Researcher: The target is chorismate mutase, an enzyme of aromatic amino acid biosynthesis.

Its sequence is: MSETPNPEEMSLEELRREIEDIDREIVELIARRTYVADTVAAVKDERDLPTTDEGQEERVMERAGENAEQFDVDANLVKAIFRLLIELNKVEQRESR

The starting minibinder, 63 residues long, is: SRRRERLELVADAIQALLALFSGEISDEELAEAFEEKAALAEETGLQEFFDRFAEIVRELRER

In silico complex, binder last:
């Protein structure tokens, strides 16, 4: 029912609104991902595990590249975005201690 | 709030990356945008990251 219309059939105004909605969803997902990462950090803290886990960060970056290819998006763009998200999580975790 | 401000800075940084990869801005314009983001960030770790992020992106694109 509430399906995204085919972009080739949308007016310019409808396309602009669609982009605005997508942008809002991106921010919502960033916030949600950050919250989940904070929860992971709390669990690590309870278990005396280090905050930074380079092996896990590498897996996140590898998955970002794989997902980028799956969705036909530039892998370097997606990796740059996920590098930002990882660094945001580190800042949030330091501030919550 | 500081958390909201950090999210907004990162969202703005993502928009700058989109502009770079679409050809709308240059590598130098991205670096300037990230330097501005660094000046707005209150946390030292985020400031340092934004200051160096344009170089990180350049390295990723060269691979």
């Amino acid at each position: 029912m509430s399906e995204t219309p085919n972009p080739e059939e949308m007016s310019l105004e409808e396309l602009r609104r669609e982009i605005e909605d997508i942008d809002r969803e991106i921010v919502e997902l960033i916030a949600r991902r950050t919250y989940v990462a904070d929860t992971v950090a709390a669990v690590k803290d309870e278990r005396d595990l280090p905050t930074t886990d380079e092996g896990q960060e590498e897996r996140v970056m590898e998955r970002a590249g794989e997902n980028a290819e799956q969705f036909d998006v530039d892998a370097n763009l997606v990796k740059a975005i996920f590098r930002l998200l990882i660094e945001l999580n580190k800042v949030e975790q330091r501030e919550s201690r | 709030s500081r958390r909201r401000e950090r999210l907004e800075l990162v969202a703005d940084a993502i928009q700058a990356l989109l502009a770079l990869f679409s050809g709308e801005i240059s590598d130098e314009e991205l670096a300037e945008a990230f330097e501005e983001k660094a000046a707005l960030a209150e946390e030292t770790g985020l400031q340092e990251f934004f200051d160096r992020f344009a170089e990180i992106v350049r390295e990723l694109r060269e691979r």

What site does it occupy?

Modeller: A mostly helical surface, where hydrophobic target residues such as Ile30, Leu77, Ile81, Leu84 and Leu88 lie among charged ones, including Asp38, Asp74, Glu92 and Glu95. The binder meets it mainly with its first and third helices. Every structure and binding effect discussed here is computed, and none is measured. Each variant is made from, and compared with, the template, meaning the best binder so far.

Researcher: What does leucine 17 to lysine do, in the first helix?

Modeller: It is predicted to be severely damaging. Leu17 rests against the target's Ala80 and Ile81, whereas the lysine variant has no reliable placement on the target. Burying a charge against those nonpolar side chains is probably costly.

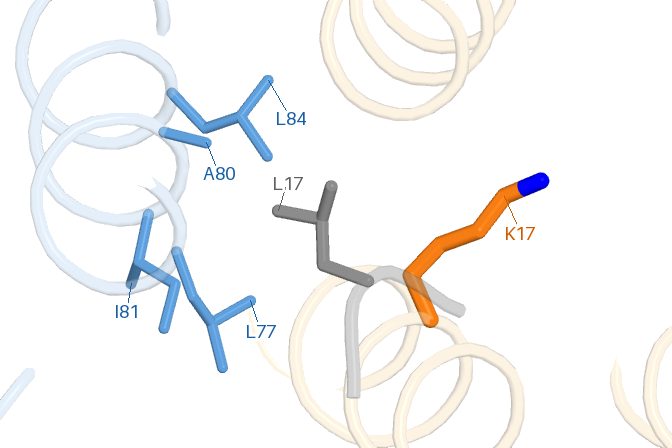
Leucine 17 to lysine, with the old side chain gray, the new one orange, and target residues Leu77, Ala80, Ile81 and Leu84 blue. In every panel, a dashed line is a polar contact in that particular model; only those that persist from model to model count as bonds in the text.

Researcher: And leucine 17 to tyrosine?

Modeller: Another large predicted loss, again with no dependable bound structure. Tyrosine's ring and hydroxyl may not fit the space beside the target's Ala80 and Ile81.

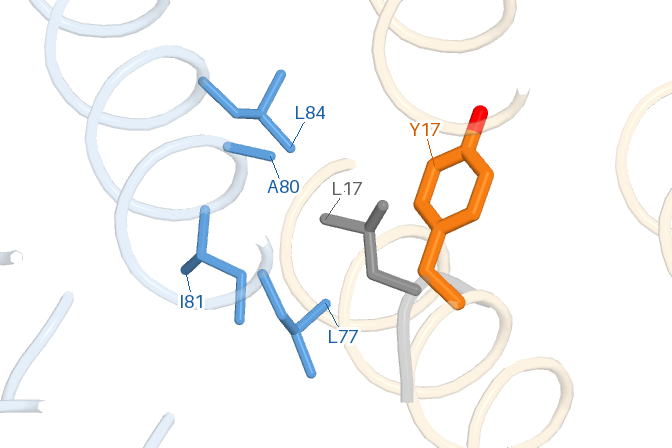
Leucine 17 to tyrosine, with the target's Leu77, Ala80, Ile81 and Leu84.

Researcher: What about leucine 17 to threonine?

Modeller: That is predicted to be tolerated. Thr17 only grazes the target's Leu77, and contacts shift elsewhere: the binder's Arg6 loses its salt bridge to target Glu92, while its Gln15 gains a hydrogen bond to the backbone of target Asp23. Position 17 seems to accept a small side chain more readily than a bulky or charged one. Without a gain, the template keeps leucine.

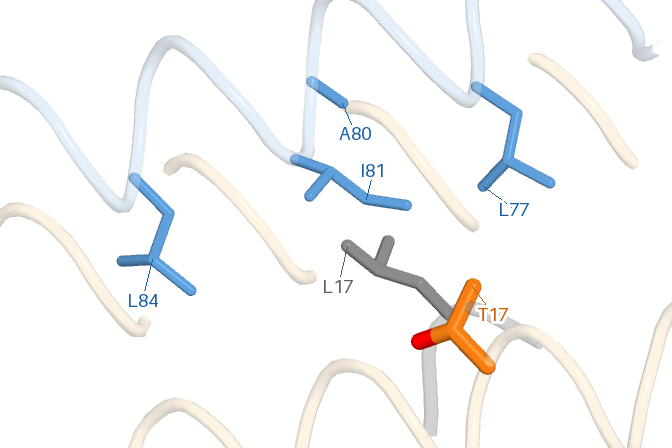
Leucine 17 to threonine, with the target's Leu77, Ala80, Ile81 and Leu84.

Researcher: How does arginine 6 to asparagine fare together with leucine 7 to aspartate?

Modeller: The modelled interaction gets far weaker. In the template's first helix, Arg6 pairs with the target's Glu92, and Leu7 lies against its Ile30 and Ala31. The variant cannot be placed with confidence. Losing the salt bridge or putting an acid on a hydrophobic patch could each be responsible.

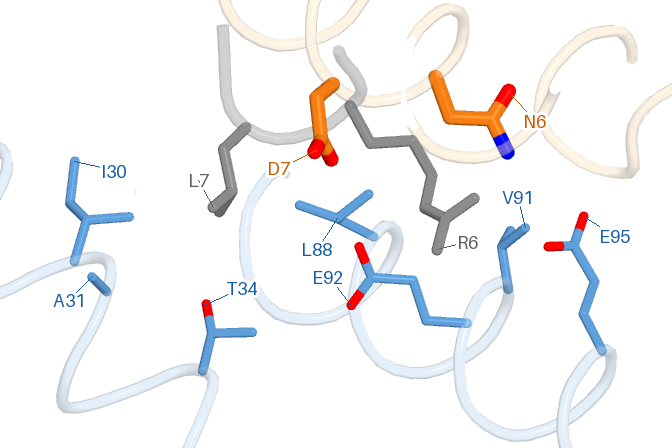
Arginine 6 to asparagine and leucine 7 to aspartate, with target residues including Ile30, Ala31 and Glu92.

Researcher: And alanine 13 to valine, further along that helix?

Modeller: The predicted interaction is essentially unchanged. Either side chain touches the target's Leu84, and the binder's Leu17 loses contact with target Ala80. Alanine stays.

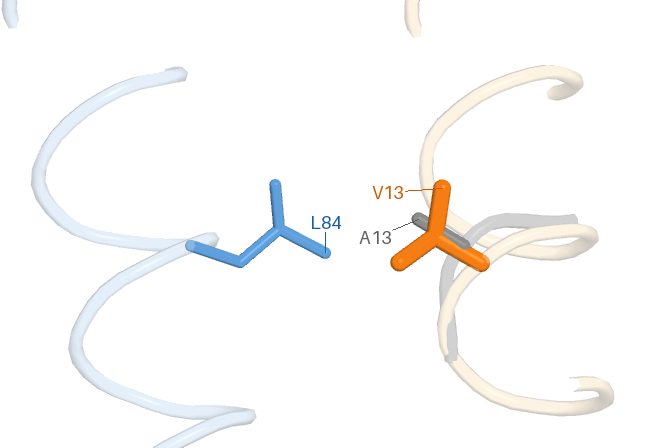
Alanine 13 to valine, with the target's Leu84.

Researcher: What happens with phenylalanine 50 to serine, in the third helix?

Modeller: It is predicted to be tolerated, though it is not kept. Phe50 only brushes the target's Leu84, and serine makes no lasting contact, so the ring appears peripheral. Among other shifts, the binder's Glu48 gains a salt bridge to target Arg94, while its Leu46 leaves target Val91.

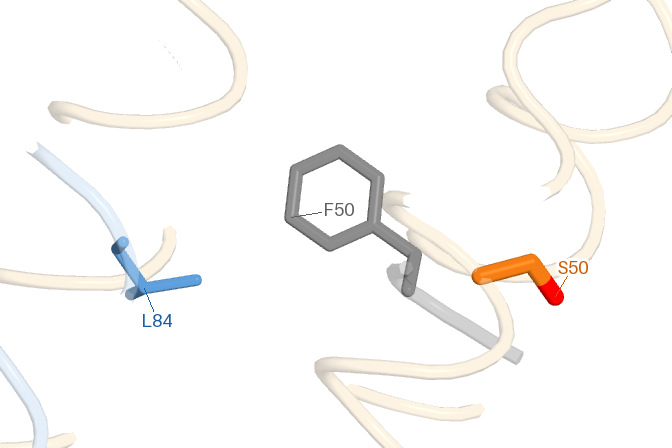
Phenylalanine 50 to serine, with the target's Leu84.

Researcher: What of arginine 2 to glutamate with arginine 6 to lysine?

Modeller: The pair brings a large predicted loss. The binder's Arg2, in the opening loop, and Arg6 form salt bridges with the target's Glu95 and Glu92 respectively, and no trustworthy complex emerges once they are replaced. Glutamate may repel this acidic patch, but lysine could also be a poor substitute despite keeping the charge.

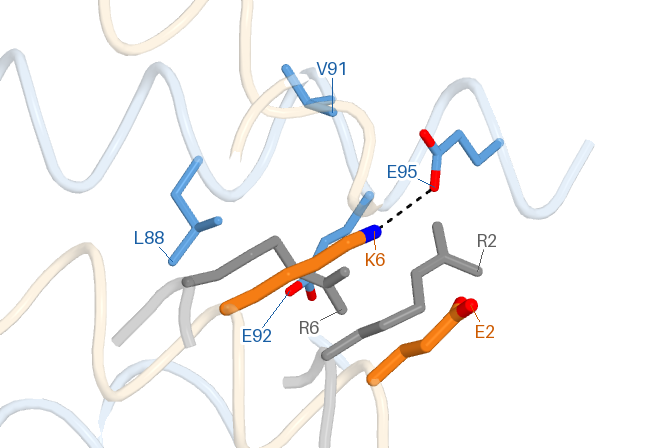
Arginine 2 to glutamate and arginine 6 to lysine, with the target's Leu88, Val91, Glu92 and Glu95.

Researcher: And phenylalanine 21 to methionine?

Modeller: The modelled interaction gets weaker. Phe21, late in the first helix, sits against the target's Asp74, Asn76 and Leu77, while the variant's placement is uncertain. A flexible chain may fill this spot less well than a flat ring.

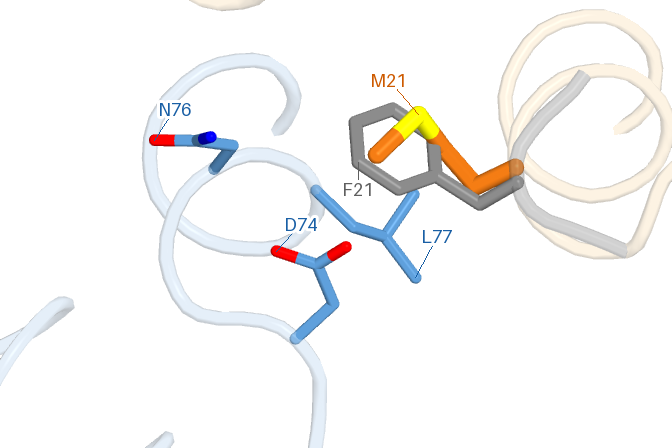
Phenylalanine 21 to methionine, with the target's Asp74, Asn76 and Leu77.

Researcher: What does leucine 46 to proline do?

Modeller: It is predicted to be very damaging. Leu46, early in the third helix, contacts the target's Val91, and the variant finds no convincing bound position. Proline may distort the backbone as well as remove that packing.

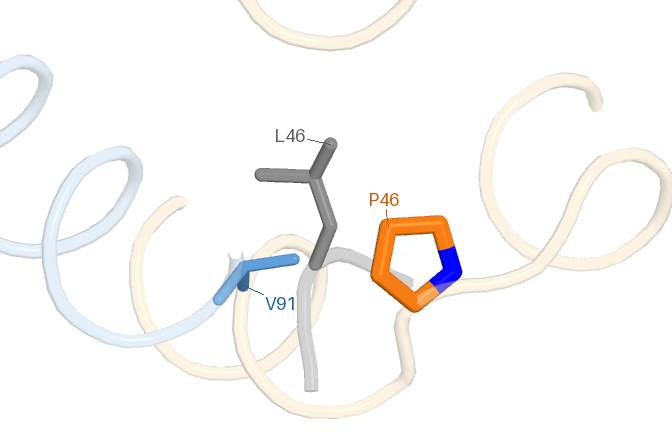
Leucine 46 to proline, with the variant laid onto the template's pose beside the target's Val91.

Researcher: What about glutamine 15 to phenylalanine?

Modeller: This is a predicted gain, and it becomes the template. From the first helix, Gln15 hardly reaches the target's Asp23, whereas phenylalanine lies against Asp23, Ile26 and Val27. Covering that hydrophobic surface plausibly outweighs a lost backbone hydrogen bond between the binder's Leu60 and target Asn76, and the approach of its Arg52 to the similarly charged target Arg83.

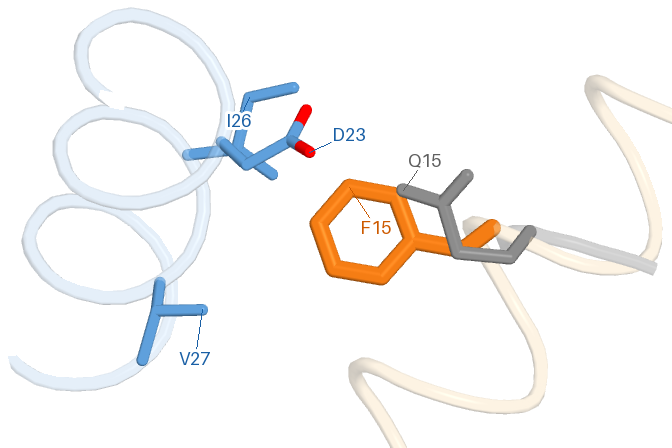
Glutamine 15 to phenylalanine, with the target's Asp23, Ile26 and Val27.

Researcher: And isoleucine 56 to valine, in the third helix?

Modeller: There is no appreciable predicted change. Ile56 touches the target's Ala80 and Arg83, and the shorter valine holds neither steadily, which suggests these contacts contribute little. Isoleucine stays.

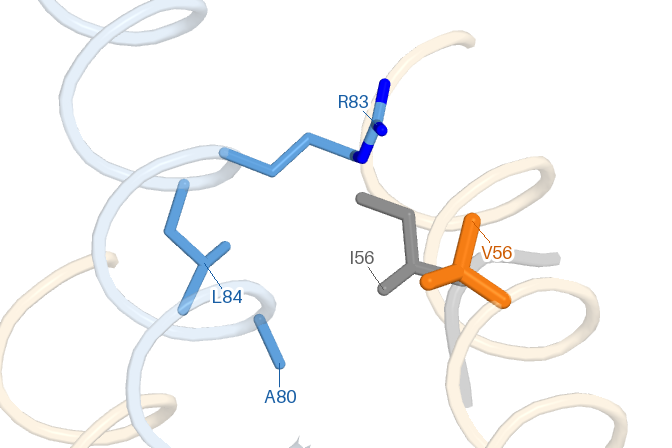
Isoleucine 56 to valine, with the target's Ala80, Arg83 and Leu84.

Researcher: How does phenylalanine 21 to histidine fare with glutamate 42 to arginine?

Modeller: Together they are predicted to be tolerated, leaving the template as it is. Histidine keeps the ring's contacts with the target's Asp74 and Leu77, but not Asn76. Position 42, in the binder's second helix, has no persistent target contact with either side chain.

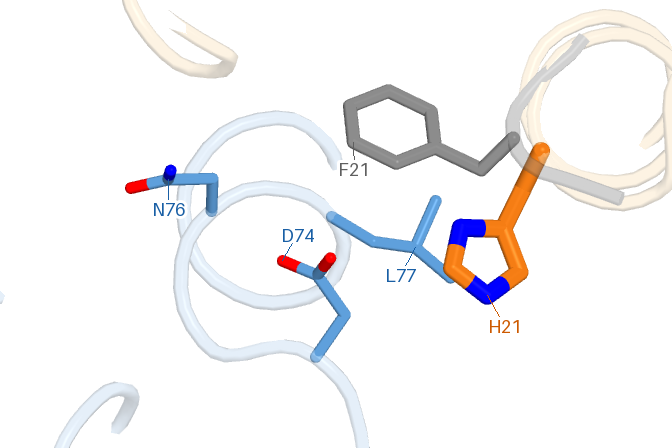
Phenylalanine 21 to histidine, with the target's Asp74, Asn76 and Leu77.

Researcher: What of leucine 18 to isoleucine with leucine 46 to methionine?

Modeller: The modelled interaction gets stronger, and both mutations carry forward. Position 18, in the first helix, still touches the target's Leu77, while Met46 reaches its Leu88 as well as Val91. Methionine's longer hydrophobic chain may help, but neither mutation is tested alone, so the credit cannot be assigned.

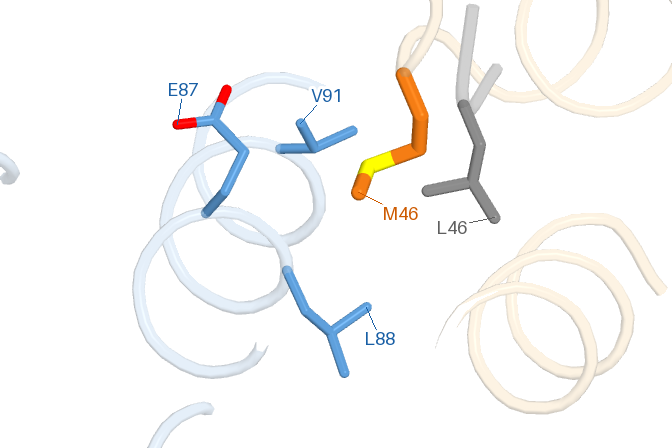
Leucine 46 to methionine, with the target's Glu87, Leu88 and Val91.

Researcher: And phenylalanine 21 to histidine by itself, on this template?

Modeller: Here it is predicted to be advantageous, and it is kept. Histidine again touches the target's Asp74 and Leu77 and gives up Asn76. The binder's Ile18 now reaches target Ile81, and its Leu60 reaches target Leu77. A smaller, polar ring may suit this partly acidic spot. The earlier neutral variant differs at positions 18, 42 and 46, so the effect seems to depend on context.

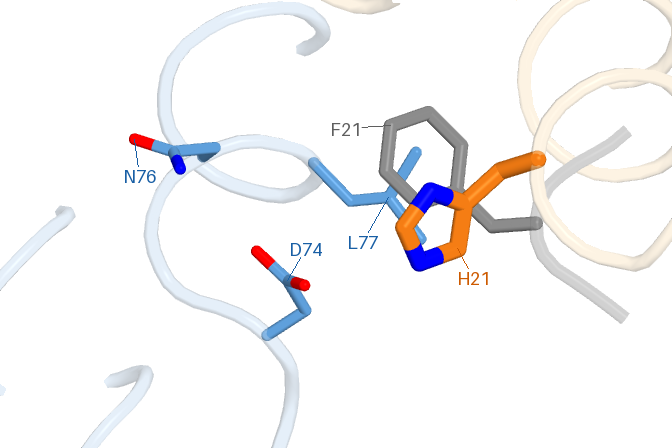
Phenylalanine 21 to histidine, with the target's Asp74, Asn76 and Leu77.

Researcher: What does valine 10 to alanine do, in the first helix?

Modeller: It gives a predicted gain and joins the template. Alanine keeps valine's contact with the target's Leu88. The binder's Ile14 trades target Ile30 for Leu84, and its His21 gains a hydrogen bond to target Asp74. Less bulk may let the helix settle more favorably.

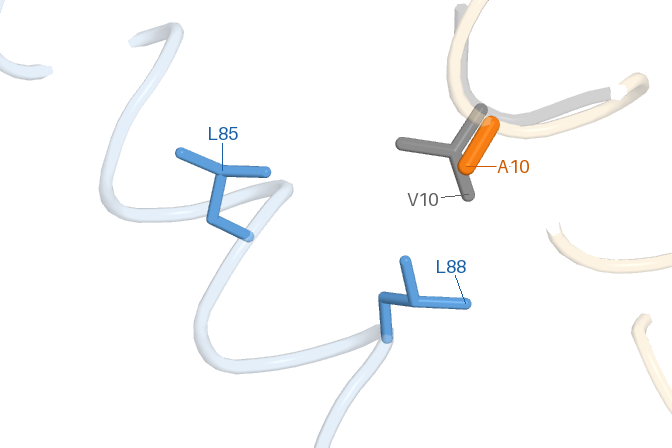
Valine 10 to alanine, with the target's Leu85 and Leu88.

Researcher: And alanine 33 to glutamate?

Modeller: The modelled interaction stays about level, so alanine remains. Neither side chain engages the target from this second-helix position, which probably explains the indifference.

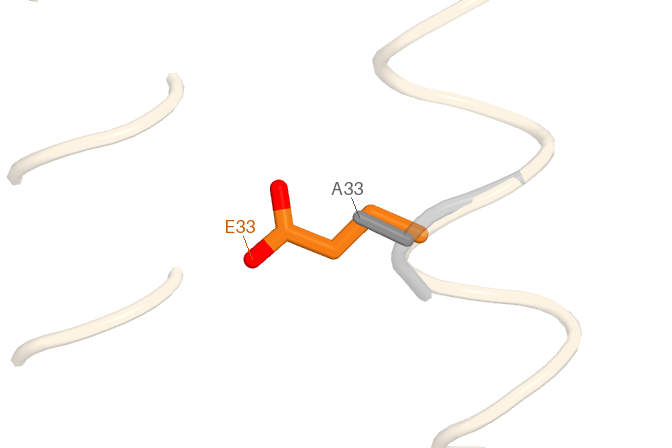
Alanine 33 to glutamate, with no target residue close enough to be drawn.

Researcher: What about isoleucine 56 to valine on the current template?

Modeller: It is again predicted to be tolerated and is not adopted. This time valine retains the target's Ala80 and Arg83 and loses only Leu84. Isoleucine's extra carbon seems dispensable in both settings.

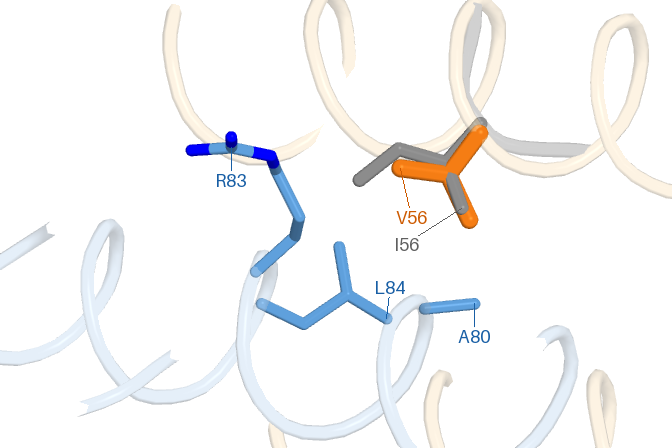
Isoleucine 56 to valine, with the target's Ala80, Arg83 and Leu84.

Researcher: How does leucine 7 to valine fare?

Modeller: Neither a gain nor a loss is predicted, and leucine stays. Leu7 meets the target's Ala31 and Thr34, while valine meets Ile30 and Ala31. Either nonpolar side chain appears able to cover this patch.

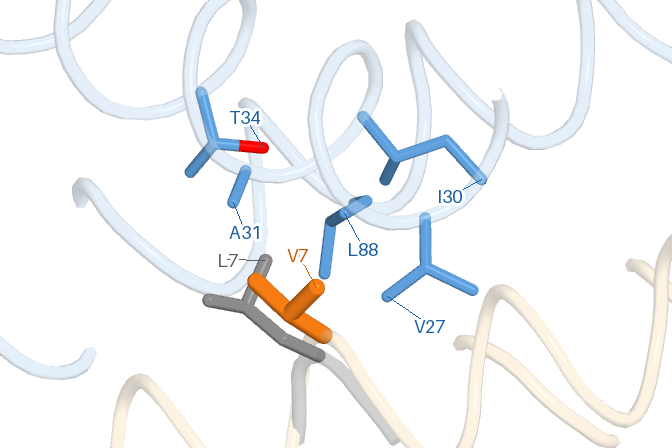
Leucine 7 to valine, with target residues including Ile30, Ala31 and Thr34.

Researcher: And isoleucine 14 to phenylalanine, in the same helix?

Modeller: That is predicted to be damaging, so isoleucine stays. Ile14 nestles against the target's Ile81, Leu84 and Leu85. Phenylalanine keeps these and adds Ile30, but the binder's Leu17 loses target Leu77. The ring may wedge the helix away, so touching more residues need not mean a better fit.

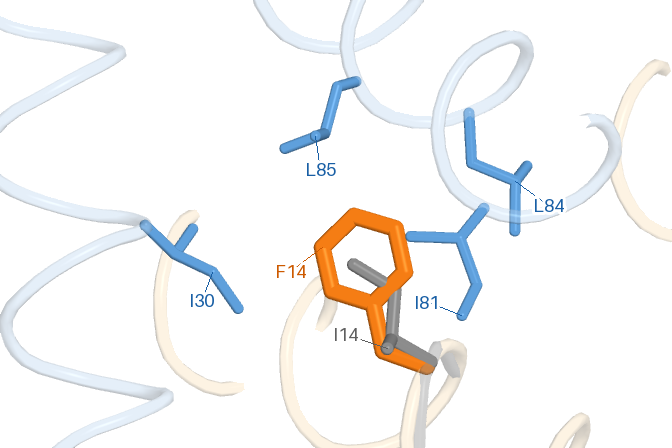
Isoleucine 14 to phenylalanine, with the target's Ile30, Ile81, Leu84 and Leu85.

Researcher: Which design is best overall?

Modeller: The one combining valine 10 to alanine, glutamine 15 to phenylalanine, leucine 18 to isoleucine, phenylalanine 21 to histidine and leucine 46 to methionine. Its modelled interaction is far stronger than the starting design's, and its interface is predicted with confidence.

Its sequence is: SRRRERLELAADAIFALIALHSGEISDEELAEAFEEKAALAEETGMQEFFDRFAEIVRELRER

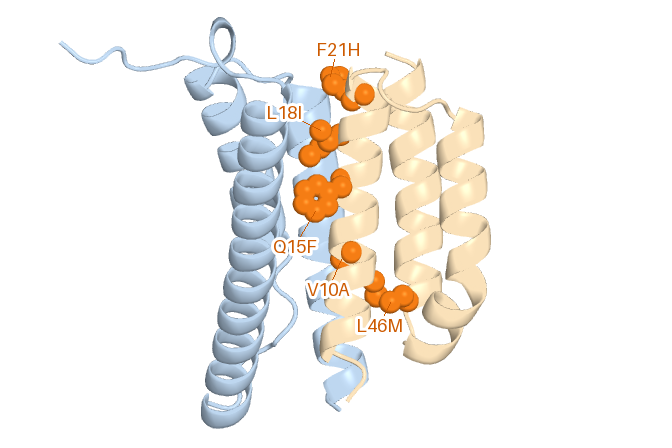
The whole final complex, with the target pale blue, the binder pale orange, and side chains that differ from the start as orange spheres.

Researcher: What does this target want from a binder?

Modeller: The predictions favor a hydrophobic first-helix face with carefully sized side chains. That means small Ala10 against the target's Leu88, aliphatic Ile14, Leu17 and Ile18 along the target's Leu77 to Leu85 stretch, and leucine or valine at position 7 by its Ala31. There is room for an aromatic ring at binder position 15, over the target's Ile26 and Val27. Position 21 also favors a ring, with histidine able to hydrogen-bond to target Asp74.

On the binder's third helix, Met46, favored together with Ile18, covers the target's Leu88 and Val91, while Phe49 and Phe53, neither of them varied, cover its Leu84. Back on the first helix, the binder's Arg3 and Arg6 supply positive charge for the target's Asp38 and Glu92. Binder positions 13, 33, 50 and 56 accept the substitutions tried.

The predictions disfavor lysine or tyrosine at binder position 17, phenylalanine at 14, methionine at 21 and proline at 46. They also disfavor replacing Arg6 while introducing an acid at position 2 or 7.